# Mutating a minibinder against a B box-type protein

A tyrosine in a loop near the start of the target chain pairs its backbone with the starting binder's. The target is a B box-type domain-containing protein from Panicoideae, possibly just one domain of it, and the binder is a 94-residue helical miniprotein.

Target sequence: MDVDDDDVFGAYCSVQRALLHCSQHGARLCLRCDVRVHAAAPGHERAPLCYGCQAAPADEHCGDLQALLGAPCARLAGCEHHTRRPARAFTGIPEPAELTRIL

Starting binder: SLNMSVEELRELIREAEDYLKNKGSKLSKSEREALKKKVEILKKLVEVRERFENGEISYSEFKRLRRELNAEMEKYGGKGGYVYLHERNYFPNQ

In silico complex, binder last:
């Protein structure tokens, strides 16, 4: 149950779910806002968020759910046999045209 | 406060519409239909944000409508951003 939507939606547009957290801005962002905000700051470090809880780093892709999940959410979803990898900070921005395709 | 203007959000919608018009043939039929539905839903999300900013609905109602529209978007592959991040090697082991 979503008790506070501000925790699951991006801080900049507030209409799409956050997928990333920027360490320098201290903000949670959807992909489109990430591109817009970071065009001027491509060196900022971002990490993906768990799709299930939106509060912890993601460390695996669950093929059955097509979701990036942290360990607790992956266990709850039954994805224990999937490859688990620590999420790492990354920099740069993807090309905006490719993000439009996957909206 | 919200930093991205409604006009910037409308620009993102227009970019998706232009992609469908000019490069939609690069998508399968189901992918094209899903993107069309997601664009329709995103337009509704922008309208709901405008109604909140204009005082037409409460913050609580804005959050409810936003939640419902985003849940509907997920029916059409709303997890695509997660797949894209994986495919584009935002994670170190791709």

All structures here are models, and their effects on binding are predicted rather than measured. At each step, a script mutates the best design so far, called the incumbent. Mutated residues always belong to the binder, and the residues they contact belong to the target.

## Step 1: R66S, K79V, L85I

The binder's Arg66 forms a salt bridge with target Asp5, rests on Phe9 and Val15, and hydrogen-bonds to the Ser14 backbone. Lys79 meets Tyr51 and the Leu65 backbone, while Leu85 lies against Leu20 and Leu31. Do R66S, K79V and L85I make a weaker binder?

Yes, the prediction is weaker, and the starting design stays. The variant cannot be placed reliably, so contacts cannot show which mutation is responsible.

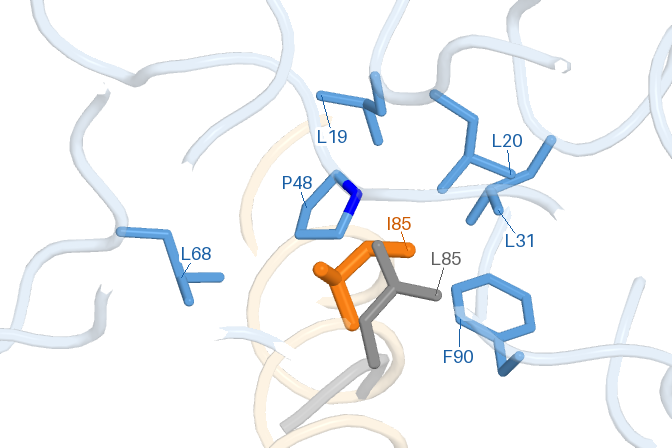
L85I near target Leu19, Leu20, Leu31, Pro48, Leu68 and Phe90, with the old side chain gray, the new one orange and target residues blue. The close-ups each come from a single predicted structure, whose polar contacts are dashed; a bond that most other predictions lack is treated as absent in the text.

## Step 2: E15N, R49E, V83I

Arg49, in the second helix, hydrogen-bonds to the target's Cys13 backbone and leans on Val15. Glu15 only grazes Arg32, Arg36 and Thr100, as Val83 does Gln66. Should we keep E15N, R49E and V83I, cut them, or be indifferent?

Cut them; predicted binding worsens. No dependable pose emerges. One suspect is R49E, since glutamate cannot donate a hydrogen bond to a backbone carbonyl.

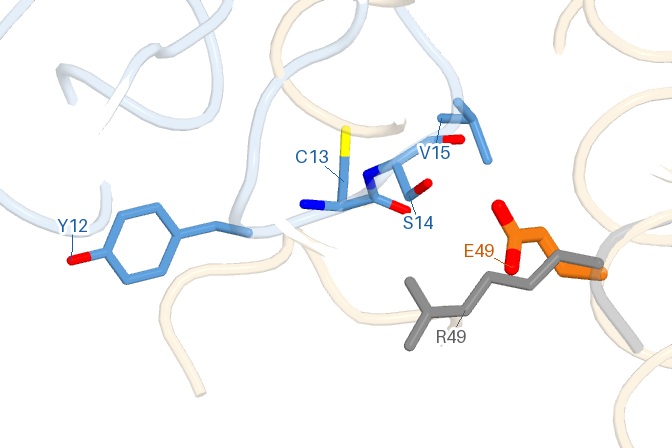
R49E, laid onto the earlier design's pose, beside target Tyr12, Cys13, Ser14 and Val15.

## Step 3: Y19H, H86M, R88M

Tyr19, in the first helix, lies on target Thr100 and Arg101. In the fourth helix, His86 touches His61 and Arg88 pairs with Glu98. Do Y19H, H86M and R88M reduce affinity?

Yes, they reduce the computed affinity and are dropped. The placement is uncertain, though trading polar side chains for methionine may cost interactions such as the Glu98 salt bridge.

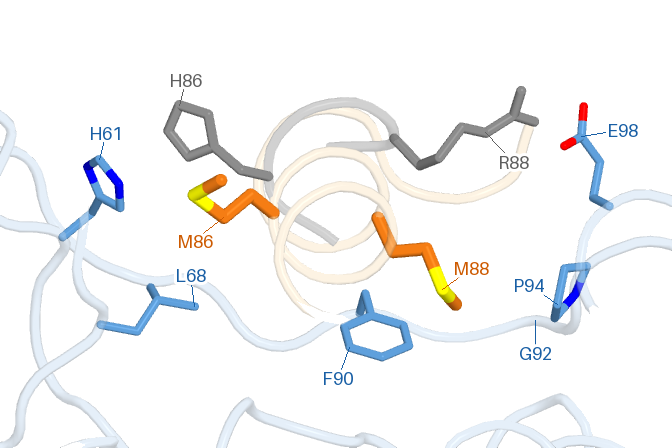
H86M and R88M with target His61, Leu68, Phe90, Gly92, Pro94 and Glu98.

## Step 4: L45H, G81F, Y84I

Leu45 contacts target Val15, and the loop residue Gly81 brushes Leu19, Leu31 and Ile102. Tyr84 sits among Pro94, Glu98, Leu99 and Ile102. Do L45H, G81F and Y84I help, hurt or make no difference?

They hurt in the model, so the incumbent holds. Without a trustworthy pose we can only guess: isoleucine may cover too little of the tyrosine's patch, or phenylalanine may not fit in glycine's place.

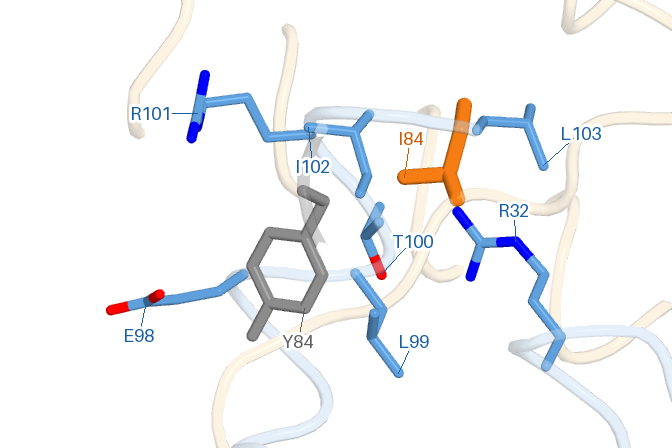
Y84I, laid onto the earlier design's pose, near target Arg32 and the stretch from Glu98 to Leu103.

## Step 5: L2P, K38R

Leu2, in the opening loop, skims target Ala11, Tyr12 and Ser14. Lys38 touches Leu103 and hydrogen-bonds to its backbone. After L2P and K38R, does binding go down?

No, predicted binding goes up, and both mutations carry forward. Pro2 settles against Tyr12, while Arg38 only brushes Thr100 and Leu103. The binder's Tyr82 also shifts from target Leu19 toward Gln66 and Ala67. Proline stacking on an aromatic ring is a plausible benefit, but it is not tested alone.

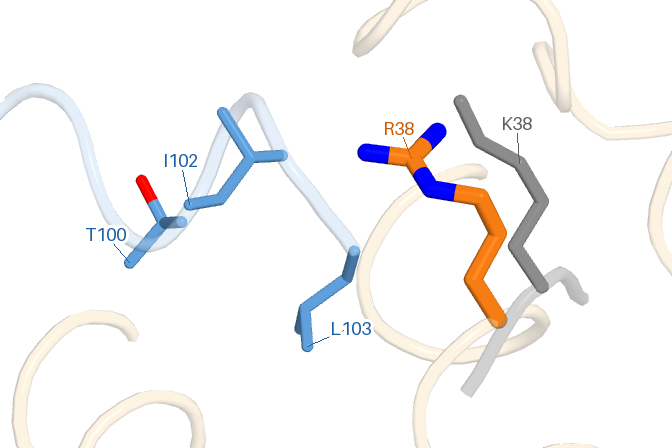
K38R beside target Thr100, Ile102 and Leu103.

## Step 6: E15F, L42A, N89F

Glu15 now forms a salt bridge with target Arg36, and Leu42 lies against Gln16. Asn89 touches Ala87 and hydrogen-bonds to the Arg88 backbone. Which way does affinity move with E15F, L42A and N89F?

Sharply downward in the prediction, and the set is discarded. The model finds no convincing arrangement. Removing polar partners while shrinking a packing side chain could account for that.

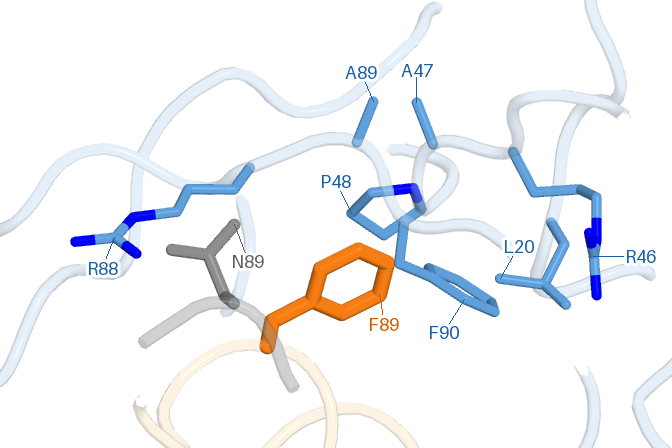
N89F among target Leu20, Arg46, Ala47, Pro48, Arg88, Ala89 and Phe90.

## Step 7: F62N, R66W, N93F

In the third helix, Phe62 covers target Val15, while Arg66 bridges to Asp5 and Asp6 and contacts Phe9, Val15 and the Ser14 backbone. Asn93 hardly reaches Thr91. Do F62N, R66W and N93F make a weaker binder?

Yes, a far weaker one by prediction, so nothing is kept. The pose is unresolved. Losing the ring over Val15 may matter, as may putting bulky tryptophan beside the target's aspartates.

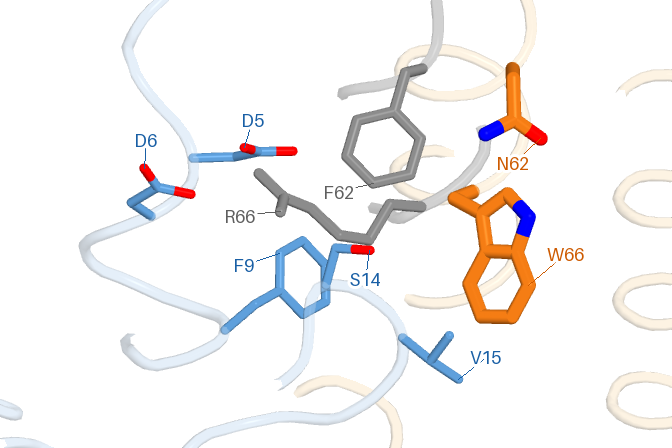
R66W and F62N with target Asp5, Asp6, Phe9, Ser14 and Val15.

## Step 8: L35F, L85I

Leu35, in the second helix, rests on target Thr100 and Leu103. Leu85 now touches Leu19, Leu31 and Phe90. What is the call on L35F and L85I: keep, cut or indifferent?

Keep; modelled binding improves, giving a new incumbent. Phe35 retains the same partners, and Ile85 nestles among Leu19, Leu20, Leu31, Pro48 and Leu68. Both probably suit their largely nonpolar surroundings. L85I also appears in step 1, which suggests that its companions cause the loss there.

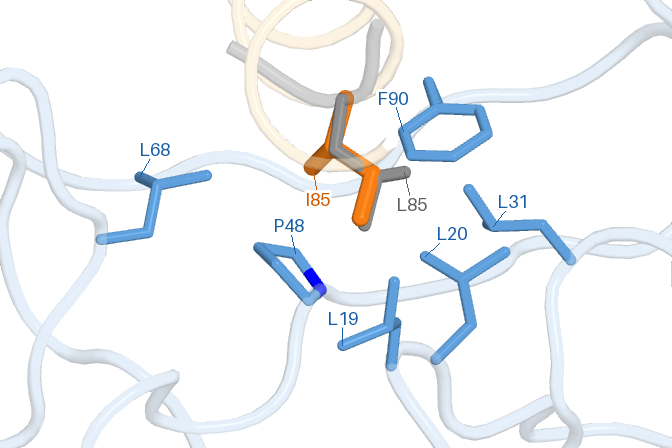
L85I with target Leu19, Leu20, Leu31, Pro48, Leu68 and Phe90.

## Step 9: L42F, L45K, R49K

Along the second helix, Leu42 meets target Gln16, Leu45 meets Val15, and Arg49 touches Val15 and bonds to the Cys13 backbone. Do L42F, L45K and R49K reduce affinity?

No, they raise the predicted affinity and join the incumbent. Phe42 spans Gln16 and Leu103. Both lysines stay against Val15, with Lys45 hydrogen-bonding to its backbone and to Gln16, and Lys49 to Ser14 and the Cys13 backbone. Lysine seems to suit this loop because its carbon chain packs while its tip donates hydrogen bonds, though credit belongs to the whole set.

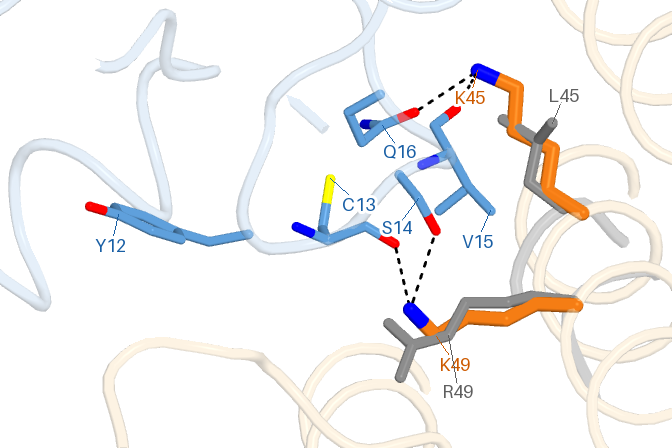
R49K and L45K along the target loop from Tyr12 to Gln16.

## Step 10: L12M, N70D, E87R

Leu12 lies against target Arg32 and Asn70 against Phe9, while Glu87 has no consistent partner. How do L12M, N70D and E87R rate: helpful, harmful or neutral?

Helpful, the model predicts, and all three are adopted. Met12 stays on Arg32. Asp70 keeps Phe9 and adds a salt bridge to Arg17, while Arg87 pairs with Glu98. Better charge matching likely outweighs the losses elsewhere, including the bond from binder Lys45 to target Gln16.

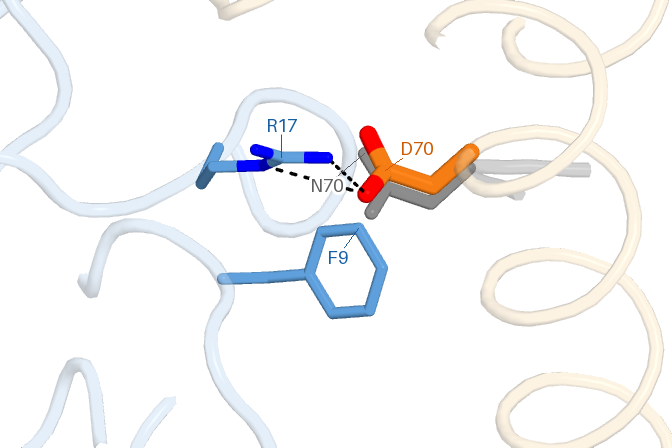
N70D beside target Phe9 and Arg17.

## Step 11: M12E, F62I

Met12 rests on target Arg32, and Phe62 covers Ser14 and Val15. Does binding fall after M12E and F62I?

Yes, predicted binding falls steeply, and the incumbent remains. Glu12 gains a salt bridge with Arg32 and touches Leu103, but Ile62 has no lasting contact. The binder shifts, and its Met4 loses the backbone pairing with target Tyr12 and the packing on Cys13 and Cys33. The new salt bridge apparently cannot repay that disruption.

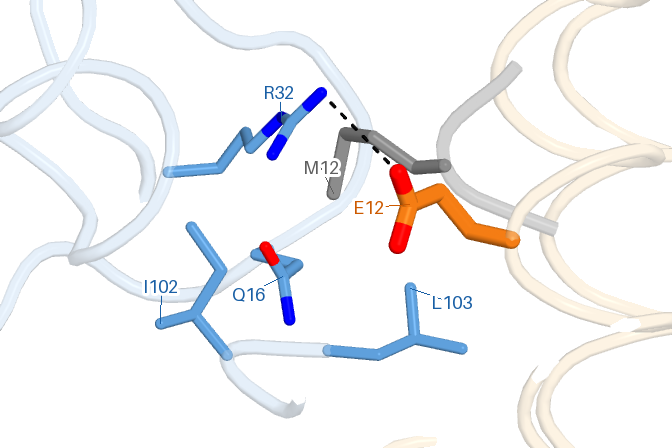
M12E with target Gln16, Arg32, Ile102 and Leu103.

## Step 12: N3V, F52I, G81S

Asn3 lightly touches target Ala11, Tyr12 and Arg36, as Gly81 does Leu19, Leu31 and Ile102. Phe52 has no regular target contact. In which direction do N3V, F52I and G81S move affinity?

Downward, as computed, so they are set aside. Val3 hydrogen-bonds through its backbone to Arg36, while Ile52 and Ser81 hold no steady contact. The binder's Leu9 and Lys49 leave target Val15, but other contacts appear, so the cause is unclear.

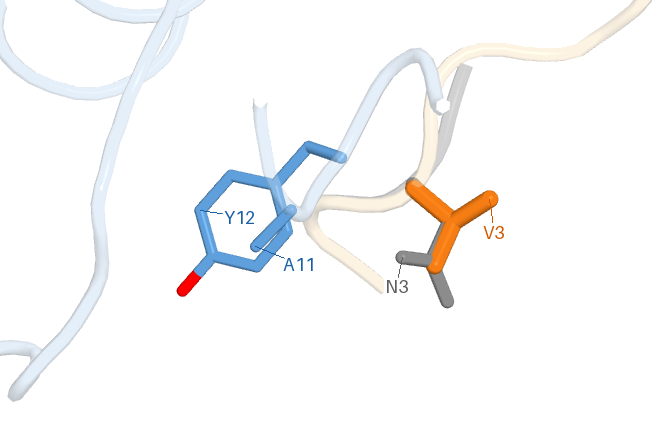
N3V near target Ala11 and Tyr12.

## Step 13: K49F, K63V

Lys49 hydrogen-bonds to target Ser14 and the Cys13 backbone and lies on Val15. Lys63 forms a salt bridge with Asp4. Do K49F and K63V weaken the binder?

Yes, greatly in the prediction, and both are rejected. There is no reliable pose, but neither new side chain can make its predecessor's polar bonds. Together with steps 2 and 9, this suggests that binder position 49 needs a positively charged donor.

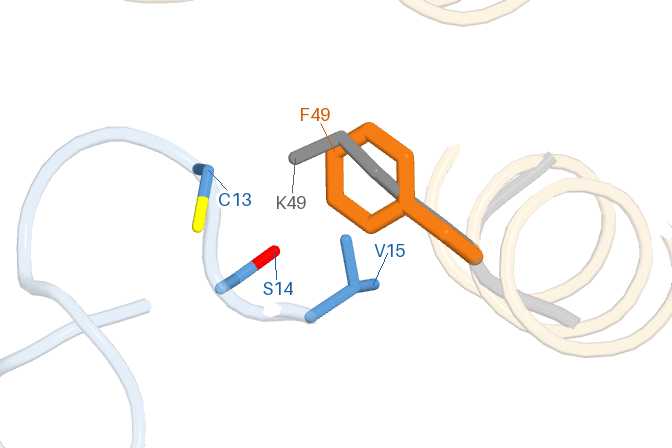
K49F, laid onto the earlier design's pose, beside target Cys13, Ser14 and Val15.

## Step 14: F42Y, D70N

Phe42 lies across target Gln16 and Leu103. Asp70 touches Phe9 and pairs with Arg17. Are F42Y and D70N a keep, a cut or a toss-up?

A cut; predicted binding worsens. Tyr42 keeps the same neighbors, while Asn70 retains Phe9 but loses the salt bridge. This agrees with step 10 in favoring a negative charge here, although the added hydroxyl or rearranged contacts at the binder's N-terminus could contribute.

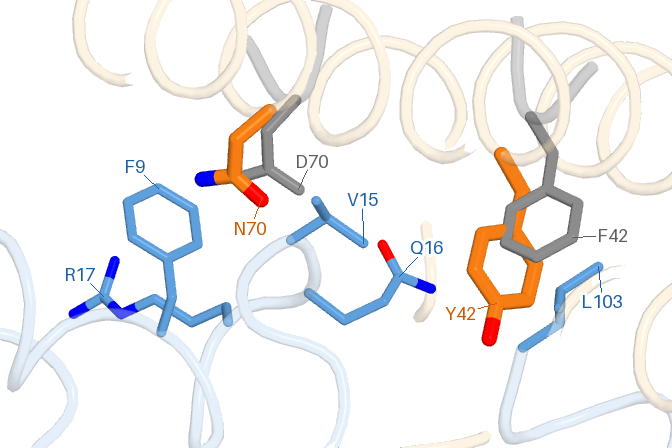
F42Y and D70N with target Phe9, Val15, Gln16, Arg17 and Leu103.

## Step 15: Y59K, R66T

Tyr59 has no stable target contact in this incumbent. Arg66 touches Phe9 and bonds to the Ser14 backbone. Do Y59K and R66T lower affinity?

No, they leave the predicted affinity about level, and the incumbent is retained. Lys59 grazes Asp5, and Thr66 keeps only Phe9. Arginine therefore seems dispensable in this setting, so its removal alone may not explain steps 1 and 7.

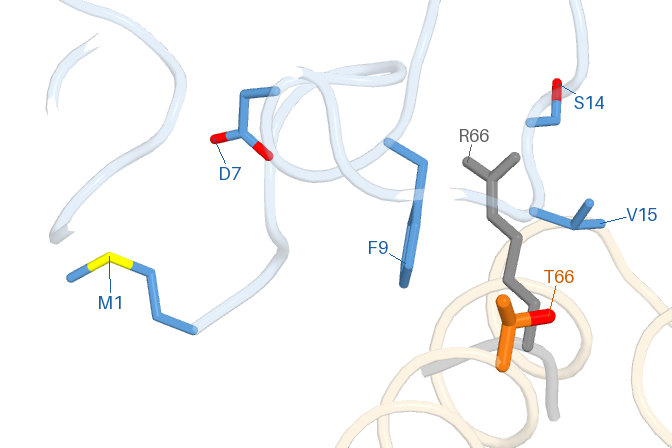
R66T near target Met1, Asp7, Phe9, Ser14 and Val15.

## Step 16: Y19L, Y90H

Tyr19 lies along target Arg101 and hydrogen-bonds to it, while Tyr90 rests on His61. Do Y19L and Y90H help, hurt or change nothing?

They are predicted to hurt and are not kept. Leu19 touches Leu99 and Thr100 instead, and His90 gives up His61 for a backbone hydrogen bond to Arg88. Either departure could be costly, and the loss in step 3 also fits a preference for tyrosine at binder position 19.

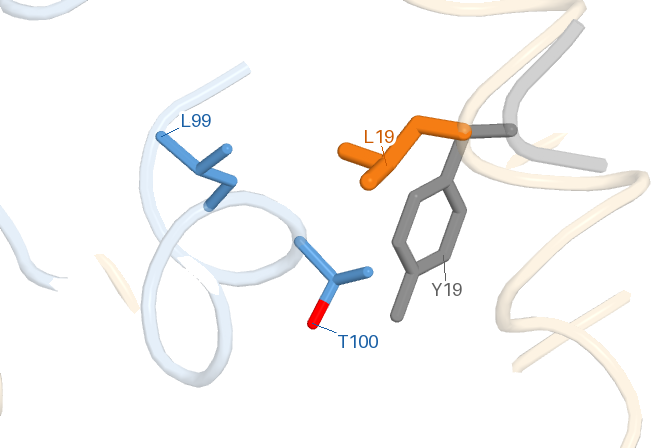
Y19L near target Leu99 and Thr100, with the old binder laid onto the new pose.

## Step 17: H86Q, Y90L

His86 contacts target His61, Gln66 and Ala67, hydrogen-bonding to His61 and the Gln66 backbone. Tyr90 also leans on His61. With H86Q and Y90L, does binding drop?

No, modelled binding rises, and this variant becomes the incumbent. Gln86 keeps those hydrogen bonds and adds another to the Ala67 backbone, while Leu90 stays on His61. A flexible amide may match this strand better than histidine or the methionine of step 3, though Y90L could share the credit.

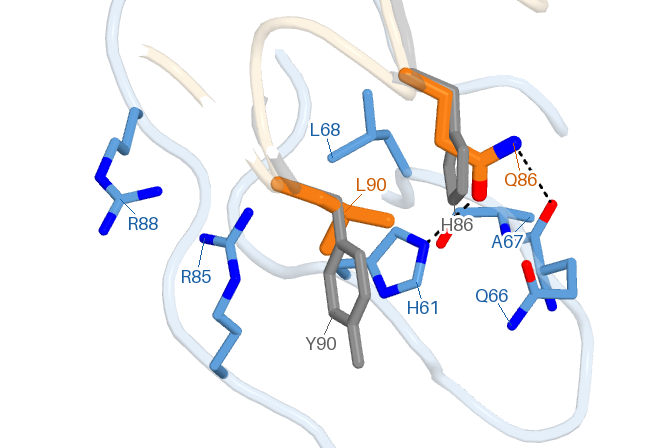
H86Q and Y90L with target His61, Gln66, Ala67, Leu68, Arg85 and Arg88.

## The final design

The best design combines the mutations of steps 5, 8, 9, 10 and 17. It is predicted to bind far better than the start, with a confidently modelled interface.

Final binder: SPNMSVEELREMIREAEDYLKNKGSKLSKSEREAFKKRVEIFKKKVEVKERFENGEISYSEFKRLRRELDAEMEKYGGKGGYVYIQRRNLFPNQ

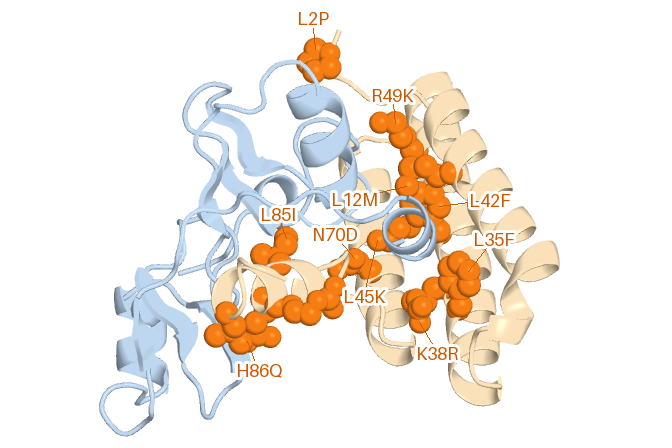
The whole final complex, with the target pale blue, the binder pale orange and the side chains that differ from the start as orange spheres.

## What this target wants from a binder

Along the target loop from Tyr12 to Gln16, the predictions favor packing combined with hydrogen bonds. The binder supplies Pro2 against the tyrosine, backbone pairing from Met4, the rings of Phe42 and Phe62, and the donors Lys45 and Lys49.

Elsewhere they favor matched charges, with binder Asp70 facing target Arg17 and binder Arg87 facing target Glu98. Nonpolar patches take hydrophobic side chains: binder Phe35 on target Leu103, binder Tyr84 by target Pro94, and binder Ile85 among target Leu19, Leu20 and Pro48. The binder's Tyr19 suits target Arg101, and its Gln86 and Leu90 suit the strands around target His61 and Gln66.

The predictions disfavor glutamate or phenylalanine at binder position 49, removing the rings at 19, 62 or 84, replacing Gly81, and neutralizing Asp70. They also warn against gaining a salt bridge while losing the backbone pairing with target Tyr12. Every step changes several residues at once, so each preference remains an inference.